Interviewer: The target is oligoribonuclease from Gammaproteobacteria: MSFHESNLIWLDLEMTGLEPKTDKILEIATIVTDCDLNILAEGPVIAIHQSDELLNGMDEWCVNQHGQSGLTERCRQSVFDEQYAIEQTIKFLEKWVPKGASPMCGNSIGQDRRFLNAYMPVLEDYFHYRNLDISTIKELARRWKPDVLKKVKKKGVHLALEDIHESIAELKVYRTEFFNL

The starting antibody Fv, with heavy (HC) and light (LC) chains each numbered sequentially, is: VH: EVQLQESGPSLVKPSQTLSLTCSVTGDSVTRNSWSWIRKFPGNKLEYMGYIFSSGDTYYHPSLKSRISITRDTSKNQYYLQLNSVTTEDTATYYCARGYSSYWGQGTSVTVSS VL: DIVLTQSPATLSVTPGDSVSLSCRASQSVENLLHWYQQKSHESPRLLIKYADELLSGIPSRFSGSGSGTDFTLSINSVETEDFGMYFCQQGGSKLRTFGGGTKLEIK

Computed backbone of the complex, before any changes:
Amino acid sequence: MSFHESNLIWLDLEMTGLEPKTDKILEIATIVTDCDLNILAEGPVIAIHQSDELLNGMDEWCVNQHGQSGLTERCRQSVFDEQYAIEQTIKFLEKWVPKGASPMCGNSIGQDRRFLNAYMPVLEDYFHYRNLDISTIKELARRWKPDVLKKVKKKGVHLALEDIHESIAELKVYRTEFFNL
Amino acid sequence: EVQLQESGPSLVKPSQTLSLTCSVTGDSVTRNSWSWIRKFPGNKLEYMGYIFSSGDTYYHPSLKSRISITRDTSKNQYYLQLNSVTTEDTATYYCARGYSSYWGQGTSVTVSS
Amino acid sequence: DIVLTQSPATLSVTPGDSVSLSCRASQSVENLLHWYQQKSHESPRLLIKYADELLSGIPSRFSGSGSGTDFTLSINSVETEDFGMYFCQQGGSKLRTFGGGTKLEIK
């Protein structure tokens, strides 16, 4: 277990929707792995306070999904804002990865980066500007070796920490089944 | 750099409304939380209330019937309104971002006839 | 409401002494307890956040400890610039509150 510039920061956000200008972050989680995808540590899982108006005004899918997962009530009861989430996440990351060393890792991670730019720019700046987007590899696998996708199993529970574990597992499938190493 | 600056009257008459403005540069009032805090002449601090990024507000129970914290995102400002003031509201008023080192310089408000 | 009780109310010391200031919460605030210094005619200055995290630029003679309900701010070898008011503040509930303060004064 050691601080290292080659360690990878995995991130996932849960949001009220897809548009950073009008939607808000509901949950953030991070995991640090080494370069071989061994999990070194799980970061804090933080639900951010949001108003009843916002939470009740999400589209039907979001209302149902976040209600069933318990995320909506966690957000309603949360005492935490974006400042708290930034500070606790960076405090965790500083133990494992130098500022600016790791790309932002996850599925469709460019979308998460857009939300961090809008709401948590200090945390966005902790990452290297590059992304390690598992969805890019997924798009290649779909086109070049679609049978590999049958081995990727996701429950899609839409809780940030669980979704990160699924992204890491997905990349491990691609390492074994898609890449020629 | 984040900077906060209070503005408003230094003298308000009893029973009237105290209105203060906090102007924010270097950050947006649409994220984090934004607070009003006051220091009484006896050096006691009171956390008056704050507004979340969501727009939700939380107020000290002793003030809840007469306090309002609002914001104007287009001006990047947030406001304190304290109704029905008395001489007990004489204090130095601060705006601040959350619980951080980003505080305004403070504005002294005296309530007297 | 979470009530923060600070003790002592006043602490008179000679420069060079080491001191401890207490903050007790009426219910657990986990580590969501912060310490501020305020000198006359100045804005409060955050010294320590989350019970034990010393802010950048604050002298290392300051330290914080505790969790739950009992918290301590320690100053090793007090300097003349340290005299003033010290406040704890909690964020463990939606109603954020300050303690009553401890005045650190020269003996």
């Amino acid at each position: 277990m050691s601080f290292h510039e080659s360690n990878l920061i995995w991130l996932d956000l849960e949001m009220t929707g897809l548009e950073p200008k009008t939607d808000k972050i509901l949950e953030i989680a991070t995991i640090v792995t080494d370069c071989d995808l061994n999990i070194l540590a799980e970061g804090p899982v933080i639900a951010i306070h949001q108003s009843d108006e916002l939470l009740n005004g999400m589209d039907e899918w979001c209302v149902n999904q976040h209600g069933q997962s318990g995320l909506t009530e966690r957000c309603r009861q949360s005492v935490f804002d974006e400042q708290y989430a930034i500070e606790q996440t960076i405090k965790f990351l500083e133990k494992w990865v130098p500022k600016g060393a790791s790309p932002m890792c996850g599925n469709s991670i460019g979308q998460d980066r857009r939300f961090l730019n809008a709401y948590m720019p200090v945390l966005e700046d902790y990452f290297h500007y590059r992304n390690l987007d598992i969805s890019t590899i997924k798009e290649l696998a779909r086109r070049w070796k679609p049978d590999v996708l049958k081995k990727v199993k996701k429950k899609g529970v839409h809780l940030a920490l669980e979704d990160i574990h699924e992204s890491i597992a997905e990349l491990k499938v691609y390492r074994t089944e898609f890449f020629n190493l | 750099e984040v900077q906060l600056q209070e503005s408003g009257p230094s003298l308000v008459k009893p029973s009237q409304t105290l209105s203060l403005t906090c102007s924010v540069t270097g950050d947006s009032v649409t994220r984090n939380s934004w607070s009003w805090i006051r220091k009484f002449p006896g050096n006691k601090l009171e956390y008056m209330g704050y507004i979340f990024s969501s727009g939700d507000t939380y107020y000290h129970p002793s003030l809840k019937s007469r306090i309002s914290i609002t914001r104007d995102t287009s001006k990047n400002q947030y406001y304190l309104q304290l109704n029905s003031v008395t001489t007990e509201d004489t204090a130095t008023y601060y705006c601040a971002r959350g619980y951080s080192s980003y505080w305004g310089q403070g504005t002294s408000v005296t309530v007297s006839s | 409401d979470i009530v923060l009780t600070q003790s002592p109310a006043t602490l008179s010391v000679t420069p060079g002494d080491s001191v401890s200031l207490s903050c007790r919460a009426s219910q657990s605030v986990e580590n969501l307890l912060h310490w501020y210094q305020q000198k006359s005619h100045e804005s409060p200055r955050l010294l320590i956040k989350y019970a034990d995290e010393l802010l950048s630029g604050i002298p290392s003679r300051f330290s914080g400890s505790g969790s739950g309900t009992d918290f301590t701010l320690s100053i090793n070898s007090v300097e003349t610039e340290d005299f003033g008011m010290y406040f704890c503040q909690q964020g463990g509930s939606k109603l954020r509150t300050f303690g009553g303060g401890t005045k650190l004064e020269i003996k």

Designer: All structures and outcomes here are computed predictions, untested by experiment.

Interviewer: In which direction does HC S53T push predicted binding?

Designer: Sharply downward. This CDR-H2 serine hydrogen-bonds to target E82. Threonine also has a hydroxyl, but its extra methyl may fit poorly. The variant has no reliable pose, so that is a guess.

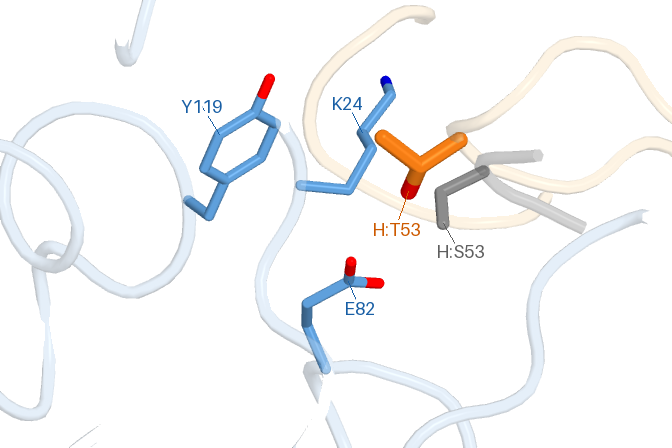
HC S53T overlaid on the earlier design's pose near target K24, E82 and Y119, with the old side chain gray, the new orange and target residues blue. Each close-up shows one of several predicted models, with close polar atoms joined by dashes; the text follows the consensus of the predictions, so the two can differ.

Interviewer: After LC N31H, is the binder predicted to attach better?

Designer: Yes, it attaches better. The CDR-L1 asparagine has no steady partner, whereas histidine hydrogen-bonds to target Y84, probably helped by its longer reach. This becomes the incumbent.

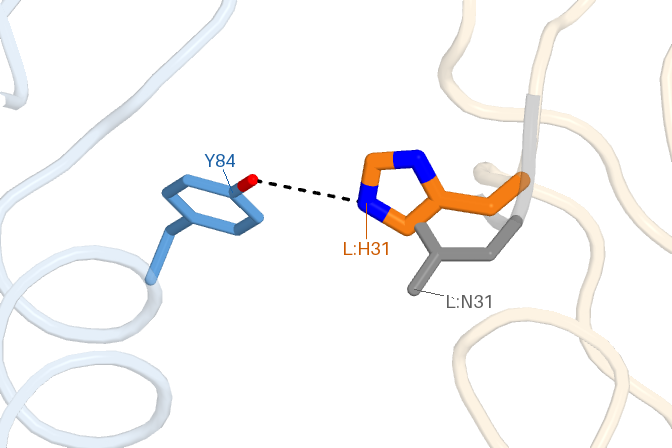
LC N31H beside target Y84.

Interviewer: If we make LC Y50E, do we lose affinity?

Designer: Yes, predicted affinity falls steeply. The CDR-L2 tyrosine rests against target Y84 and hydrogen-bonds to E87. Glutamate trades both for a bond to target Q88, and HC R97 gains one to target Q83. Those seem poor compensation for removing a ring and putting negative charge near E87.

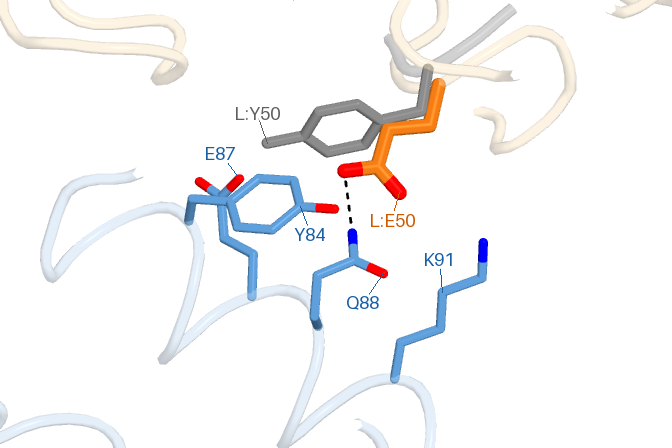
LC Y50E with target Y84, E87, Q88 and K91.

Interviewer: How would you describe the impact of LC G91W?

Designer: Negative, the prediction says. The CDR-L3 glycine only grazes target V79. Tryptophan lies against target D81, while HC Y99 picks up target Q83 and E87. These additions don't explain the decline, though a bulky ring may crowd the acidic D81.

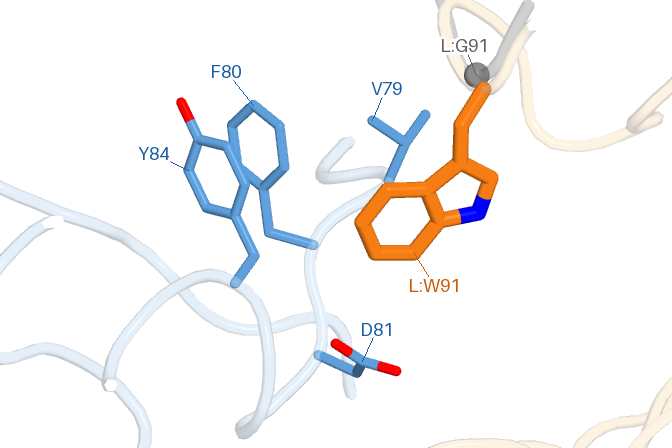
LC G91W with target V79, F80, D81 and Y84.

Interviewer: Your verdict on LC E53W: a help, a hindrance or neither?

Designer: A predicted help. The CDR-L2 glutamate touches target K91 and forms a salt bridge with it. Tryptophan gives up the bridge but spreads across the target's helical E87, Q88 and K91. HC Y58 also settles against target H49, and LC K49 against target E87. Broad coverage of those long side chains apparently outweighs one charge pair. The incumbent now carries LC N31H/E53W.

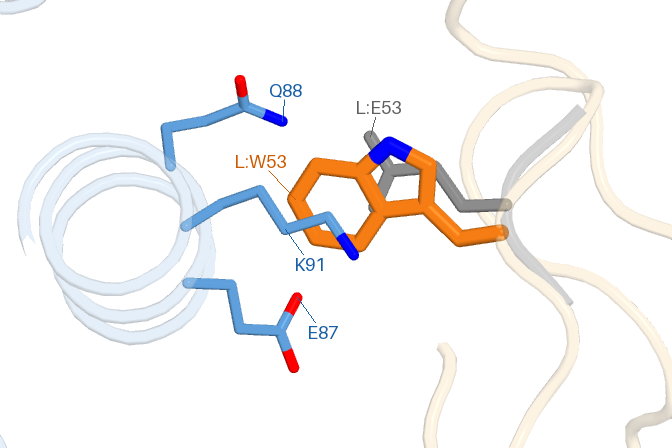
LC E53W with target E87, Q88 and K91.

Interviewer: Any binding penalty from HC S53T on this incumbent?

Designer: Yes, a computed penalty. This time threonine keeps the hydrogen bond to target E82. HC S54 gains contact with target S51, while HC Y58 slips off target H49. With both backgrounds suffering, I infer that the branched side chain sits awkwardly here.

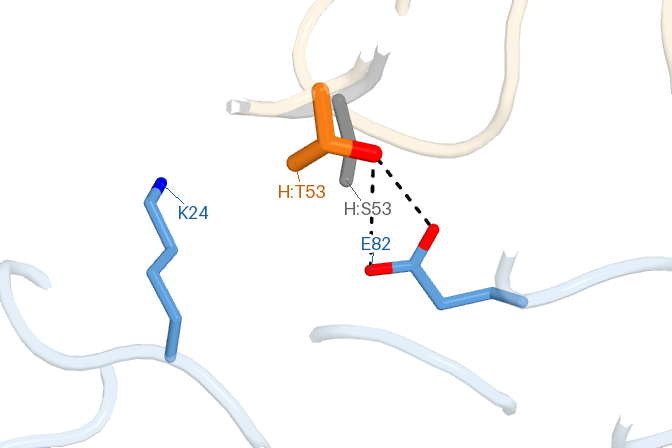
HC S53T near target K24 and E82.

Interviewer: Which way does LC R96Y move predicted binding?

Designer: Far downward. The CDR-L3 arginine just brushes target D81, tyrosine just brushes V79, and HC Y58 loses its contact with target H49. Such light contacts hardly explain the size of the drop. Positive charge near D81 may matter, or arginine may support the loops.

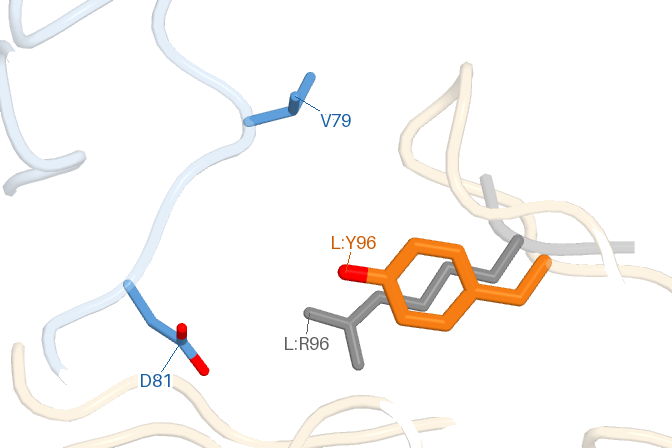
LC R96Y near target V79 and D81.

Interviewer: Does the binder attach better after HC R97L?

Designer: Yes, better in the prediction. Arginine and leucine at this CDR-H3 position both only skim target Q83, and HC Y58 no longer leans on target H49, so the contacts don't explain the gain. The edit joins the incumbent.

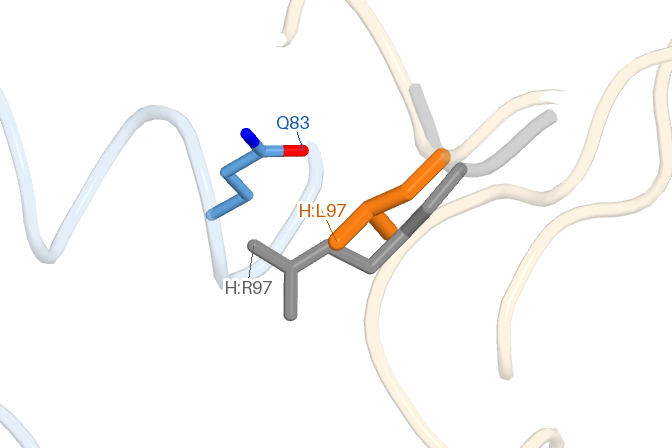
HC R97L near target Q83.

Interviewer: Does HC R31S cost affinity?

Designer: Yes, predicted affinity falls. The CDR-H1 arginine hydrogen-bonds to the backbone of target A118 and lies along Y119 and P121. Serine keeps only the bond, presumably being too short for the rest. HC Y99 gains target F80 and Y84, but HC N32 loses its backbone bond to target E82, and LC K94 lets go of target R76 and Q77.

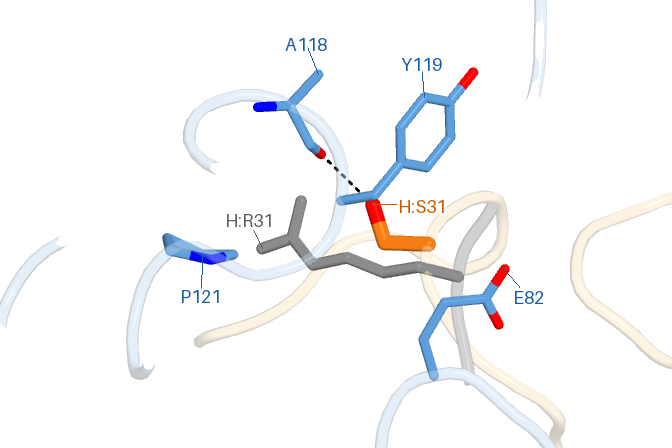
HC R31S with target E82, A118, Y119 and P121.

Interviewer: And the impact of HC R31K?

Designer: Negative, as modelled. Lysine keeps the charge and touches target Y119, but loses A118 and P121, while HC Y99 gains target Y84. Taken with serine, this suggests the site wants arginine's combination of reach and a flat, hydrogen-bonding tip.

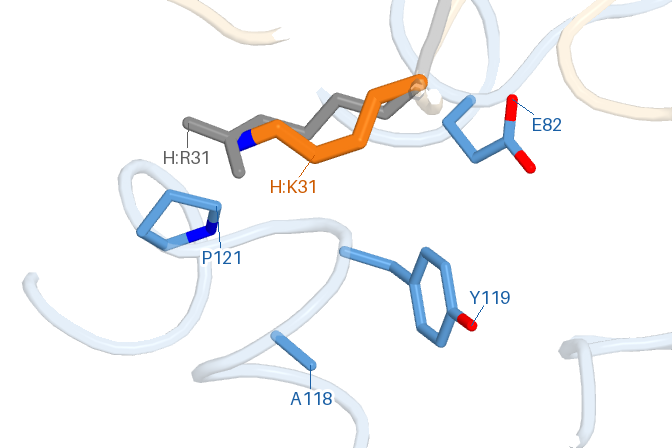
HC R31K with target E82, A118, Y119 and P121.

Interviewer: Is HC Y58L a help, a hindrance or neither?

Designer: A major predicted hindrance. In the incumbent, this CDR-H2 tyrosine hydrogen-bonds to target H49. Leucine, shorter and without a hydroxyl, makes no lasting contact. The polar-tipped ring seems needed to reach that target loop.

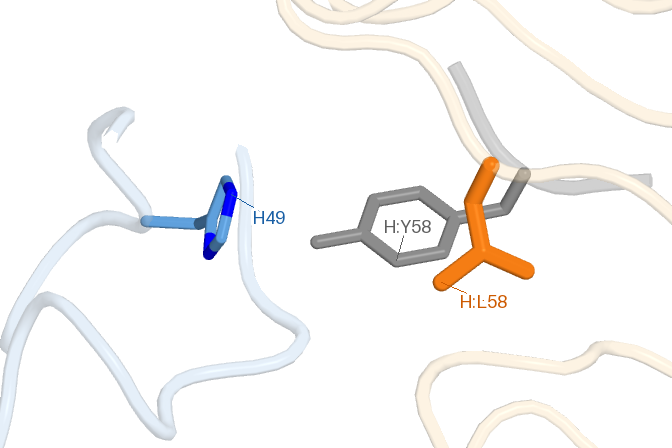
HC Y58L near target H49.

Interviewer: Is there a penalty for HC F52T?

Designer: Yes, a heavy one in the prediction. The CDR-H2 phenylalanine nestles against target H49, V79 and D81. Threonine holds none of them, and HC N32 stops resting on target Q83. The large ring probably ties two target loops together in a way a small side chain cannot.

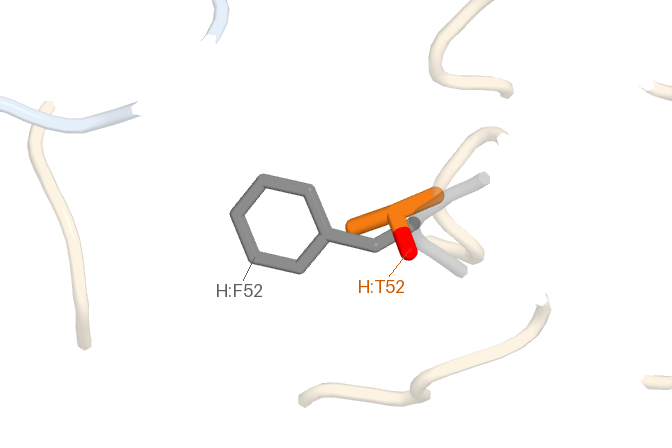
HC F52T with the old binder overlaid on the new pose, and no target residue close enough to draw.

Interviewer: Where does HC S33R send predicted binding?

Designer: Steeply downward. The CDR-H1 serine hydrogen-bonds to target D81 through both backbone and side chain. Arginine instead presses against D81, forms a salt bridge with it and bonds to the backbone of target V79. But HC F52 loses target V79 and D81, so the long side chain likely displaces a valuable neighbour.

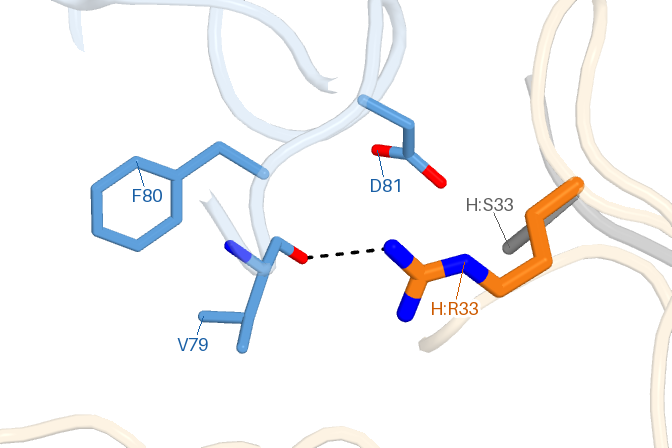
HC S33R with target V79, F80 and D81.

Interviewer: Is attachment any better after LC L32V?

Designer: No, it is predicted to be about as before. The CDR-L1 leucine touches target F80 and Y84, and the shorter valine only F80, suggesting this Y84 contact is dispensable. The incumbent keeps leucine.

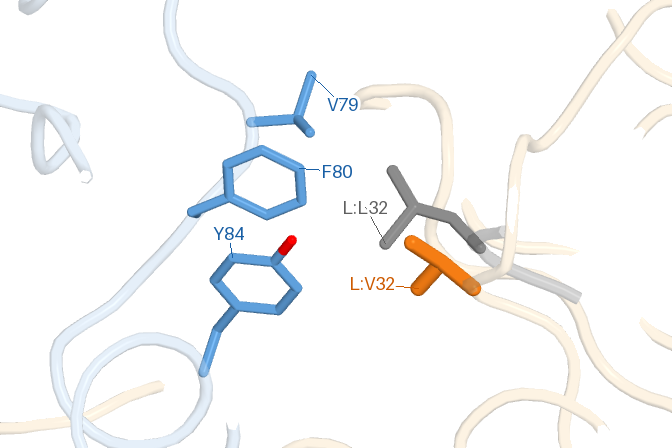
LC L32V with target V79, F80 and Y84.

Interviewer: Which design comes out best overall?

Designer: The one with LC N31H/E53W and HC R97L. It has a confidently modelled interface and is predicted to bind far better than the start: VH: EVQLQESGPSLVKPSQTLSLTCSVTGDSVTRNSWSWIRKFPGNKLEYMGYIFSSGDTYYHPSLKSRISITRDTSKNQYYLQLNSVTTEDTATYYCALGYSSYWGQGTSVTVSS VL: DIVLTQSPATLSVTPGDSVSLSCRASQSVEHLLHWYQQKSHESPRLLIKYADWLLSGIPSRFSGSGSGTDFTLSINSVETEDFGMYFCQQGGSKLRTFGGGTKLEIK

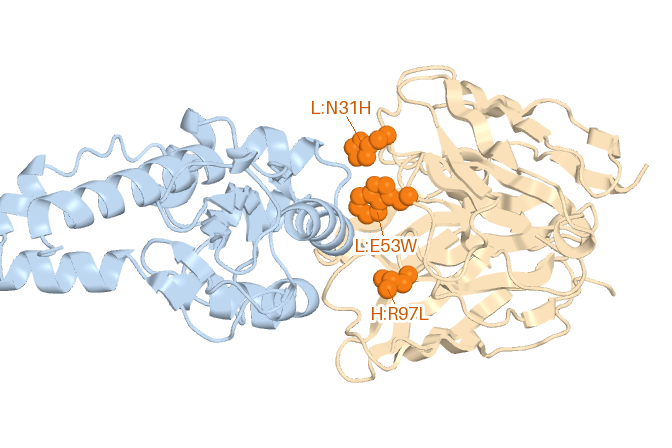
The final complex, with the target pale blue, the binder pale orange and side chains differing from the start as orange spheres.

Interviewer: What does this target want from a binder?

Designer: Around the target's H49 and V79–D81 loops, the predictions favor aromatic HC F52 and Y58. They favor small serines at HC 33 and 53 for hydrogen bonds to target D81 and E82, and arginine at HC 31 against target A118, Y119 and P121.

Along the target helix from Y84 to K91, they favor rings: LC H31, Y50 and W53. Leucine or valine at LC 32 serves for target F80. They also prefer LC R96 and HC L97, for reasons the contacts leave unclear.

They disfavor added bulk at HC 33 or LC 91, branching at HC 53, an acid at LC 50 and shrinking the CDR-H2 aromatics. A salt bridge appears to be poor value here when it comes at the expense of a well-placed ring.